Fitting a nanobody to a RidA family protein

A surface that mixes acidic groups, exposed backbone and greasy side chains poses a chemical problem: a binder must cover the nonpolar parts without stranding polar groups that were comfortable in water. This loop-rich site, on a RidA family protein from a Clostridiales bacterium, has all three. Every structure and binding effect described here is computed, and none is measured.

Target sequence: MKREIIQLEEANSVAPVSPAVRVGDLIFVSGQVGFDNHNKCYYGDDIETQARGAMENLKEVLEASGSDMDHLVKVSIYLTDINDFPVVNGIYKEYIHEPYPARICYGIADIFIGGLVEIEAVAVTGD

Starting nanobody: EVQLVESGGGTVQPGGSLRLSCEVSGTNIGLLVTGWDRQAPGKQRELVATIKGRDKTDYADSVKGRFAISRDKDKNTVYLEMNNLKPEDTAVYYCDVLVPLYRGYEASRSWGQGTQVTVSS

Numbering runs sequentially along each chain, with no antibody scheme. Replacements are in the binder's loops, CDR1 to CDR3, and the residues they touch belong to the target. Each trial builds on the current lead, initially the starting nanobody.

Trial 1 combines Gly30Lys in CDR1 with Gly104Ser and Tyr105Phe in CDR3. The glycines make little contact, while the tyrosine lies against Val17, Pro19 and Ser30 and hydrogen-bonds to Gln32. The variant is predicted to bind more loosely than the current lead. The lysine meets Asp45 and the serine bonds to the Gly31 backbone, but phenylalanine forfeits the Gln32 bond. No single cause is isolated.

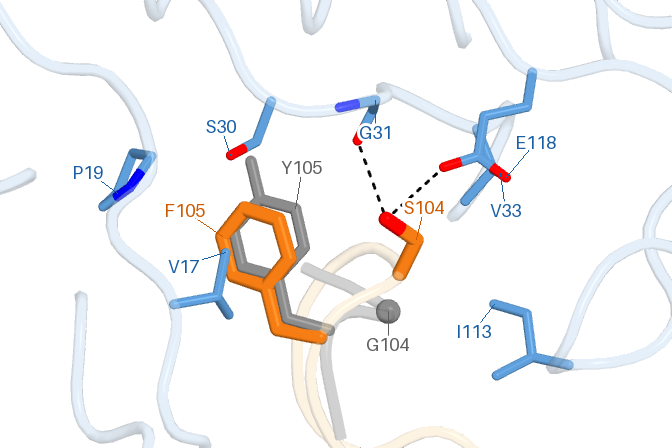
Tyr105Phe and Gly104Ser near target Val17, Pro19 and Gly31, with old side chains gray, new ones orange and target residues blue. Each close-up shows one of several predicted models, with close polar atoms joined by dashes; the text goes by what most predictions agree on, which may be fewer bonds.

Trial 2 makes Leu31Ser and Glu106Tyr. The leucine rests against Tyr42, Asp45, Gln50 and Leu116, and the glutamate against Ala15. After these replacements, predicted affinity is higher, and both carry forward. The serine residue hydrogen-bonds to Gln50 and, through its backbone, to Asp45 and Gly115, while the tyrosine covers Ala15 and Pro16. Each seems better matched to its surroundings, one polar and the other nonpolar.

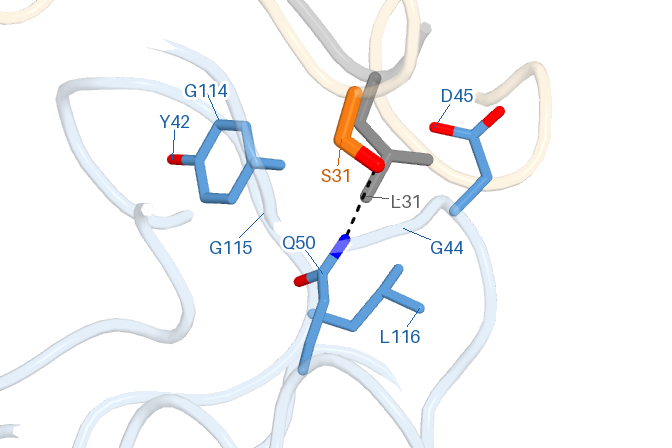
Leu31Ser among target Tyr42, Asp45, Gln50 and Gly115.

Trial 3 tries Thr27Asn, Ser31Asn and Val33Phe in CDR1. The threonine grazes Lys40, the serine makes its new bonds, and the valine touches Ile113. With these changes, the modelled hold loosens greatly. Phenylalanine finds no new partner, and the asparagine at 31 loses Gln50 and Gly115, a plausible part of the cost.

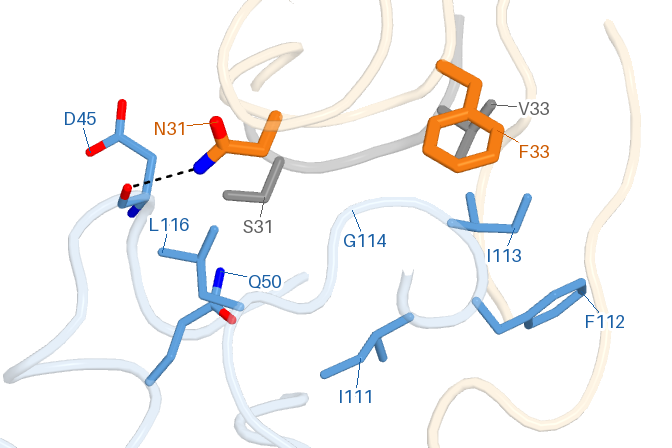
Ser31Asn and Val33Phe near target Asp45, Gln50 and Ile113.

Trial 4 brings Leu32Ile, Arg54Leu and Tyr102Gly. The leucine contacts Tyr42, the CDR2 arginine forms salt bridges with Asp81 and Asp84, and the tyrosine meets Ala11, Asn12 and Pro19. Binding is predicted to be far looser. No reliable binding arrangement emerges, so the lost charge pairing is only a suspect.

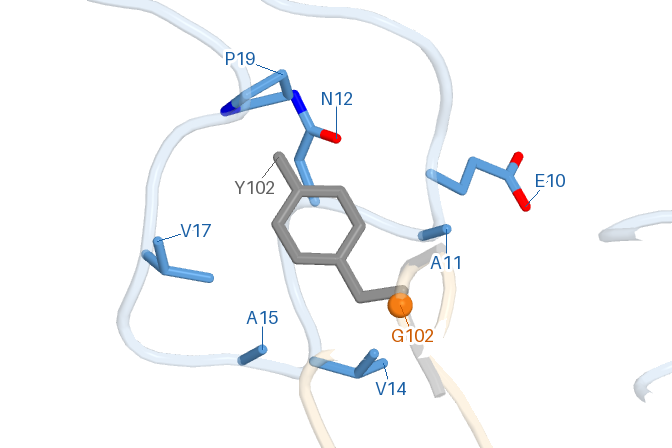
Tyr102Gly beside target Ala11, Asn12 and Pro19.

Trial 5 makes Lys52Arg, Gly53Pro and Tyr105Leu. The lysine pairs with Asp110, the glycine brushes Leu116, and the tyrosine spans Val17, Pro19, Ser30 and Gln32. Afterward, computed affinity is higher, and all three join the current lead. Arginine keeps the salt bridge and adds a bond to the Ile111 backbone, proline settles against Gly114 and Gly115, and leucine retains only Pro19. The CDR2 gains may outweigh that shrinking contact, though the effects cannot be separated.

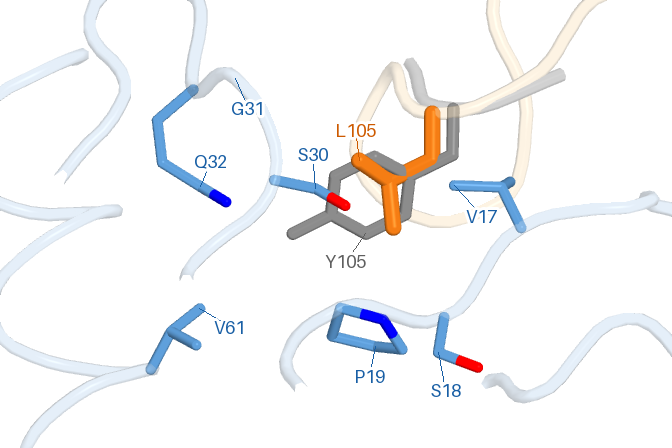
Tyr105Leu near target Val17, Pro19, Ser30 and Gln32.

Trial 6 pairs Arg52Val with Tyr106Ile, replacing the partners of Asp110 and Ile111, and of Ala15 and Pro16. The predicted hold loosens. Valine scarcely reaches Asp110 and isoleucine misses Pro16, so either loss could matter.

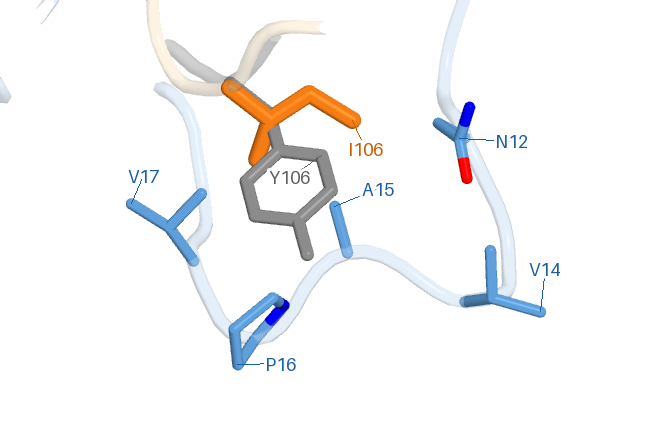
Tyr106Ile beside target Ala15 and Pro16.

Trial 7 is Ser31Tyr, at the residue bonded to Asp45, Gln50 and Gly115. This design is expected to be a looser binder than the current lead. The ring lies against Tyr42, Gly44 and Asp45, but the hydrogen bonds vanish, suggesting that only a small residue lets the loop come close enough.

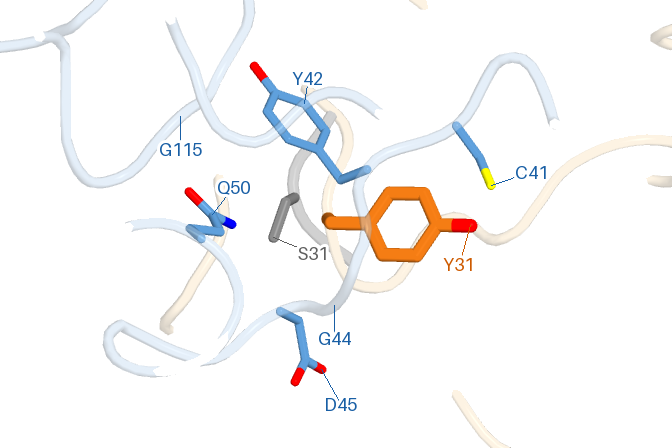
Ser31Tyr near target Tyr42, Asp45, Gln50 and Gly115.

Trial 8 is Ala107Ile, where the alanine only skims Phe112 and Ile113. After this replacement, expected affinity is much lower. Isoleucine does contact both, but the binder's Tyr102 loses Asn12, Ala15 and Val17. Branched bulk may displace CDR3, although the contacts alone do not explain so large a drop.

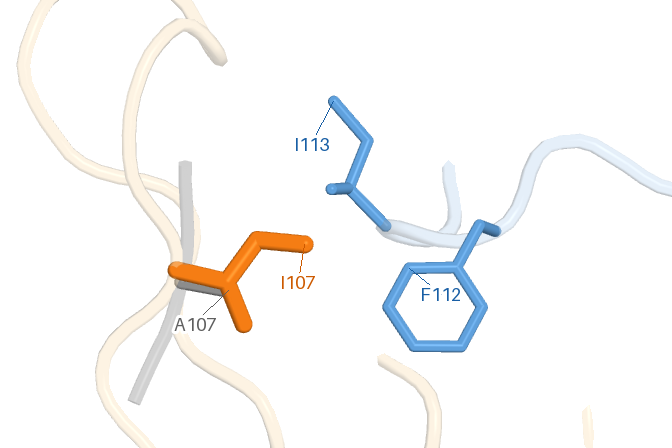
Ala107Ile beside target Phe112 and Ile113.

Trial 9 combines Arg54Pro, Gly104Asp and Leu105Ile. The arginine pairs with Asp81 and Asp84, the glycine sits lightly by Val33, Phe35, Asn37 and Ile113, and the leucine touches Pro19. With these, the predicted hold loosens sharply, and the complex has no dependable geometry. Removing a positive charge and adding a negative one may both hurt against an acidic site.

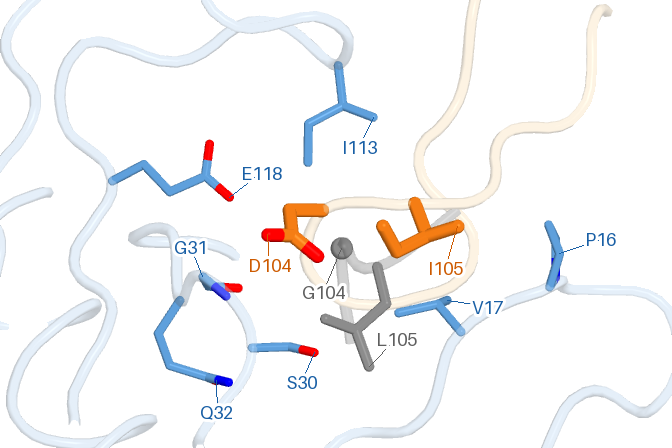
Leu105Ile and Gly104Asp laid onto the earlier design's pose, near target Val17, Gln32 and Ile113.

Trial 10 makes Lys56Thr, Pro100Met and Ala107Trp. The lysine bonds to the backbone of Thr80 and Ala109, the proline contacts Phe35, Tyr42 and Ile113, and the alanine lies near Phe112. Computed binding is far looser, and the binder cannot be placed with confidence. Crowding at 107 would fit trial 8, but any of the three could contribute.

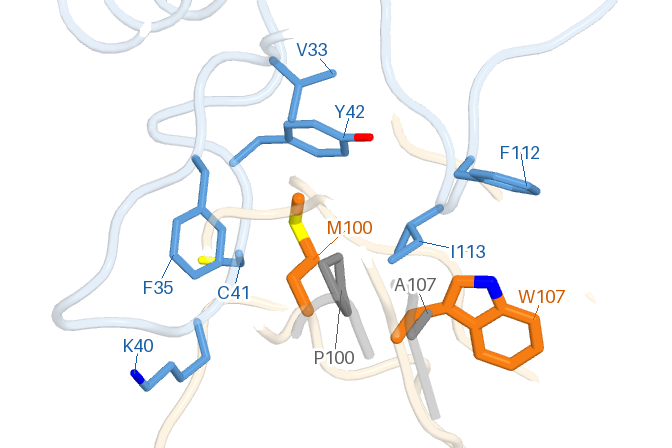
Pro100Met and Ala107Trp near target Phe35, Tyr42, Phe112 and Ile113.

Trial 11 uses Lys56Leu and Arg103Met. The lysine has those same backbone partners, while the arginine lies along Leu8 and Asn37 and pairs with Glu60. After both replacements, modelled affinity is much lower. Leucine finds no lasting contact, and methionine keeps the packing without the salt bridge. Nonpolar chains apparently cannot stand in for this pair of charges.

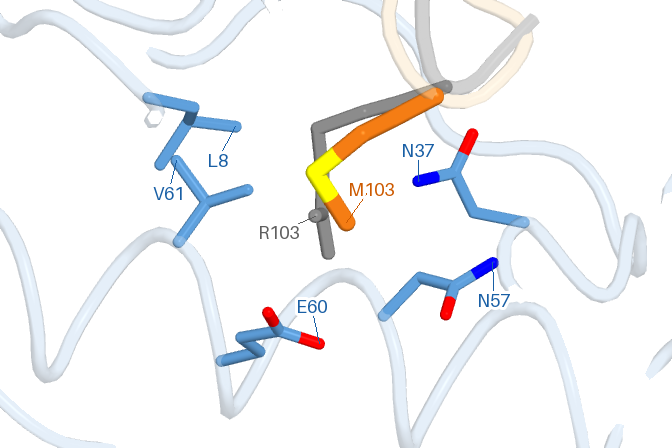
Arg103Met near target Leu8, Asn37 and Glu60.

Trial 12 is Tyr102Asp. The tyrosine bonds to Gln7 and touches Glu10, Ala11, Asn12, Ala15, Val17 and Pro19. With aspartate, the predicted hold is about unchanged, and the current lead stays. Only the Ala11 contact survives, so the ring's broad footprint seems to contribute little.

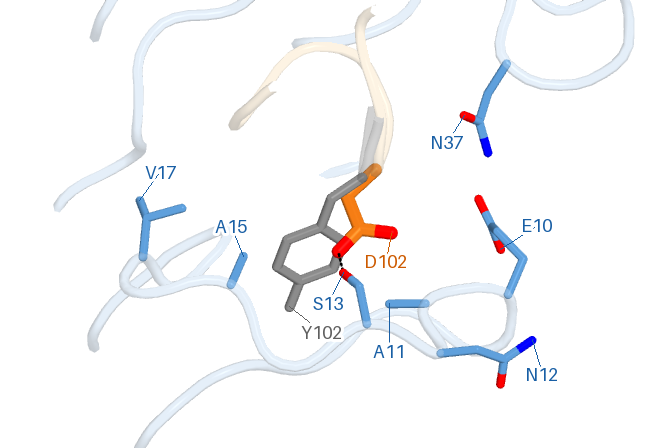
Tyr102Asp near target Glu10, Ala11, Asn12 and Val17.

Trial 13 is Lys56Tyr, changing only the residue bonded to the Thr80 and Ala109 backbone. Binding is expected to be looser. Tyrosine makes no stable contact, which suggests that a flexible chain with a positive tip suits these carbonyls and nearby Asp110.

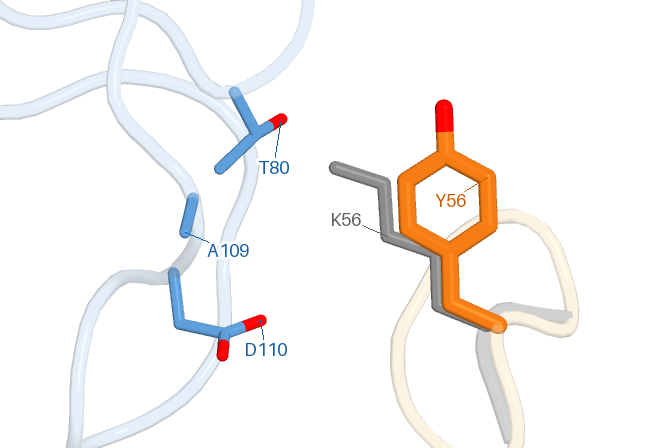
Lys56Tyr beside target Thr80, Ala109 and Asp110.

Trial 14 is Asn28Arg, at a CDR1 residue that hardly reaches Cys41 and Asp45. After this replacement, predicted affinity is higher, and it carries forward. Arginine lies along Cys41 and hydrogen-bonds to the backbone of Tyr42 and Tyr43, probably because it has the length to bring its donors to those carbonyls.

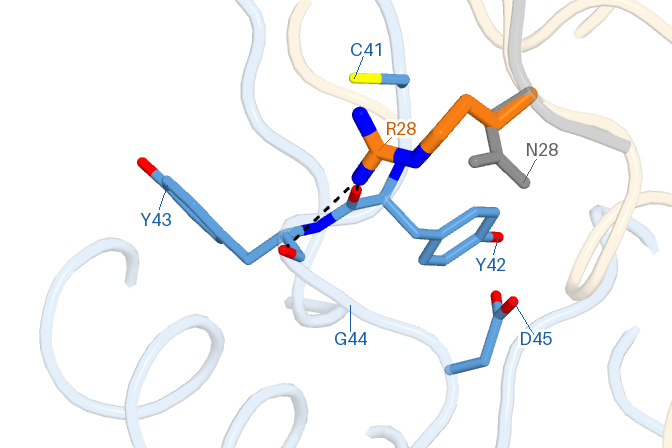
Asn28Arg near target Cys41, Tyr42 and Tyr43.

Trial 15 combines Pro100Tyr, Leu105Ile and Tyr106Leu, whose old side chains meet Phe35, Pro19, and Ala15 with Pro16, respectively. The computed hold loosens greatly. The replacements at 100 and 105 touch more of the target, while the one at 106 trades Pro16 for Val14. Losing proline's rigidity or the aromatic ring at 106 may outweigh the added packing.

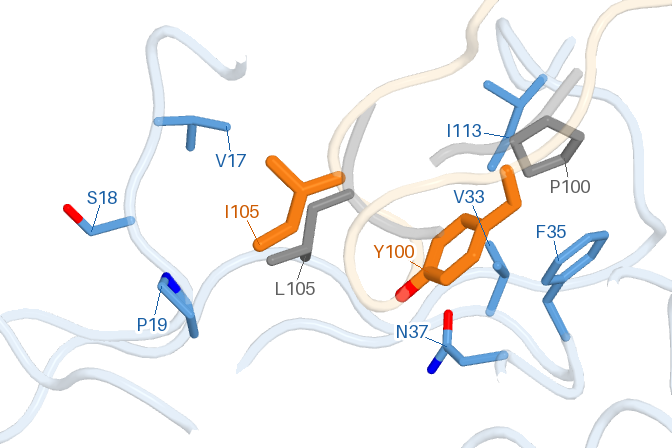
Leu105Ile and Pro100Tyr near target Val17, Pro19, Phe35 and Ile113.

Trial 16 is Tyr106Glu, returning the ring on Ala15 and Pro16 to its starting residue. The variant is predicted to bind more loosely. Glutamate bonds to Ser13 and touches Val14 and Ala15 but leaves Pro16. Like isoleucine and leucine, it lacks the flat face that likely suits the proline.

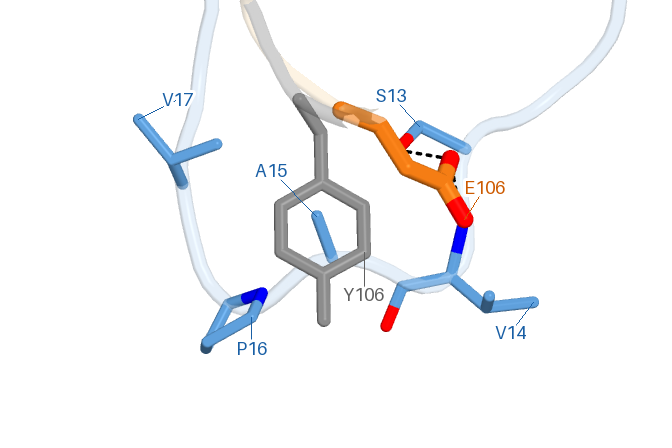
Tyr106Glu near target Ser13, Ala15 and Pro16.

Trial 17 joins Tyr106Glu, again removing that ring, to Arg28Phe, at the partner of Cys41, Tyr42 and Tyr43. Afterward, expected affinity is much lower. Glutamate behaves as before, while phenylalanine rests on Asp45 without the backbone bonds. The steeper fall than in trial 16 points to the arginine's value.

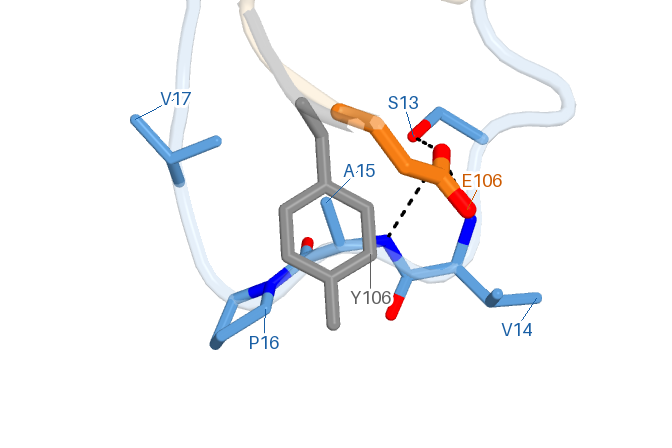
Tyr106Glu beside target Val14, Ala15 and Pro16.

The best design overall comes from trial 14 and carries Asn28Arg, Leu31Ser, Lys52Arg, Gly53Pro, Tyr105Leu and Glu106Tyr. It is predicted to bind far better than the starting nanobody, with a confidently modelled interface.

Final nanobody: EVQLVESGGGTVQPGGSLRLSCEVSGTRIGSLVTGWDRQAPGKQRELVATIRPRDKTDYADSVKGRFAISRDKDKNTVYLEMNNLKPEDTAVYYCDVLVPLYRGLYASRSWGQGTQVTVSS

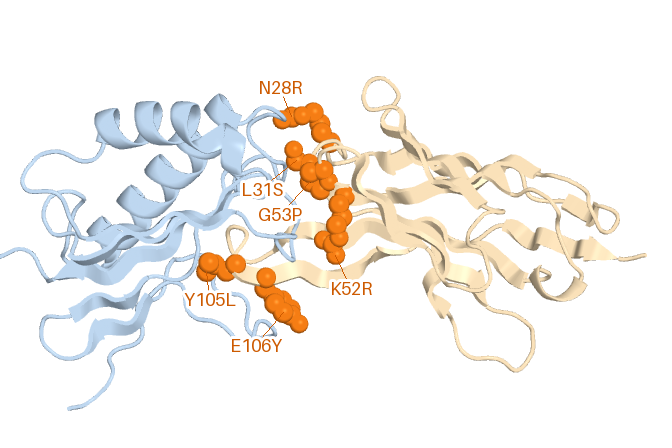
The whole final complex, with the target pale blue, the binder pale orange and side chains that differ from the start as orange spheres.

The predictions favor a binder that offers long, positive side chains to this target's acids and exposed backbone. Single replacements support arginine at binder position 28, facing Tyr42 and Tyr43, and lysine at 56, by Ala109 and Asp110. Combined replacements suggest arginines at 52, 54 and 103, facing Asp110, the Asp81 and Asp84 pair, and Glu60. Binder position 31 favors a small, hydrogen-bonding serine, and 106 an aromatic ring over Ala15 and Pro16. Prolines at 53 and 100 and leucine at 105 fit, though none is tested alone, while 102 tolerates aspartate. The predictions argue against bulk at 31 or 107, against trading the positive charges for neutral groups, and against assuming that more contact means a tighter hold.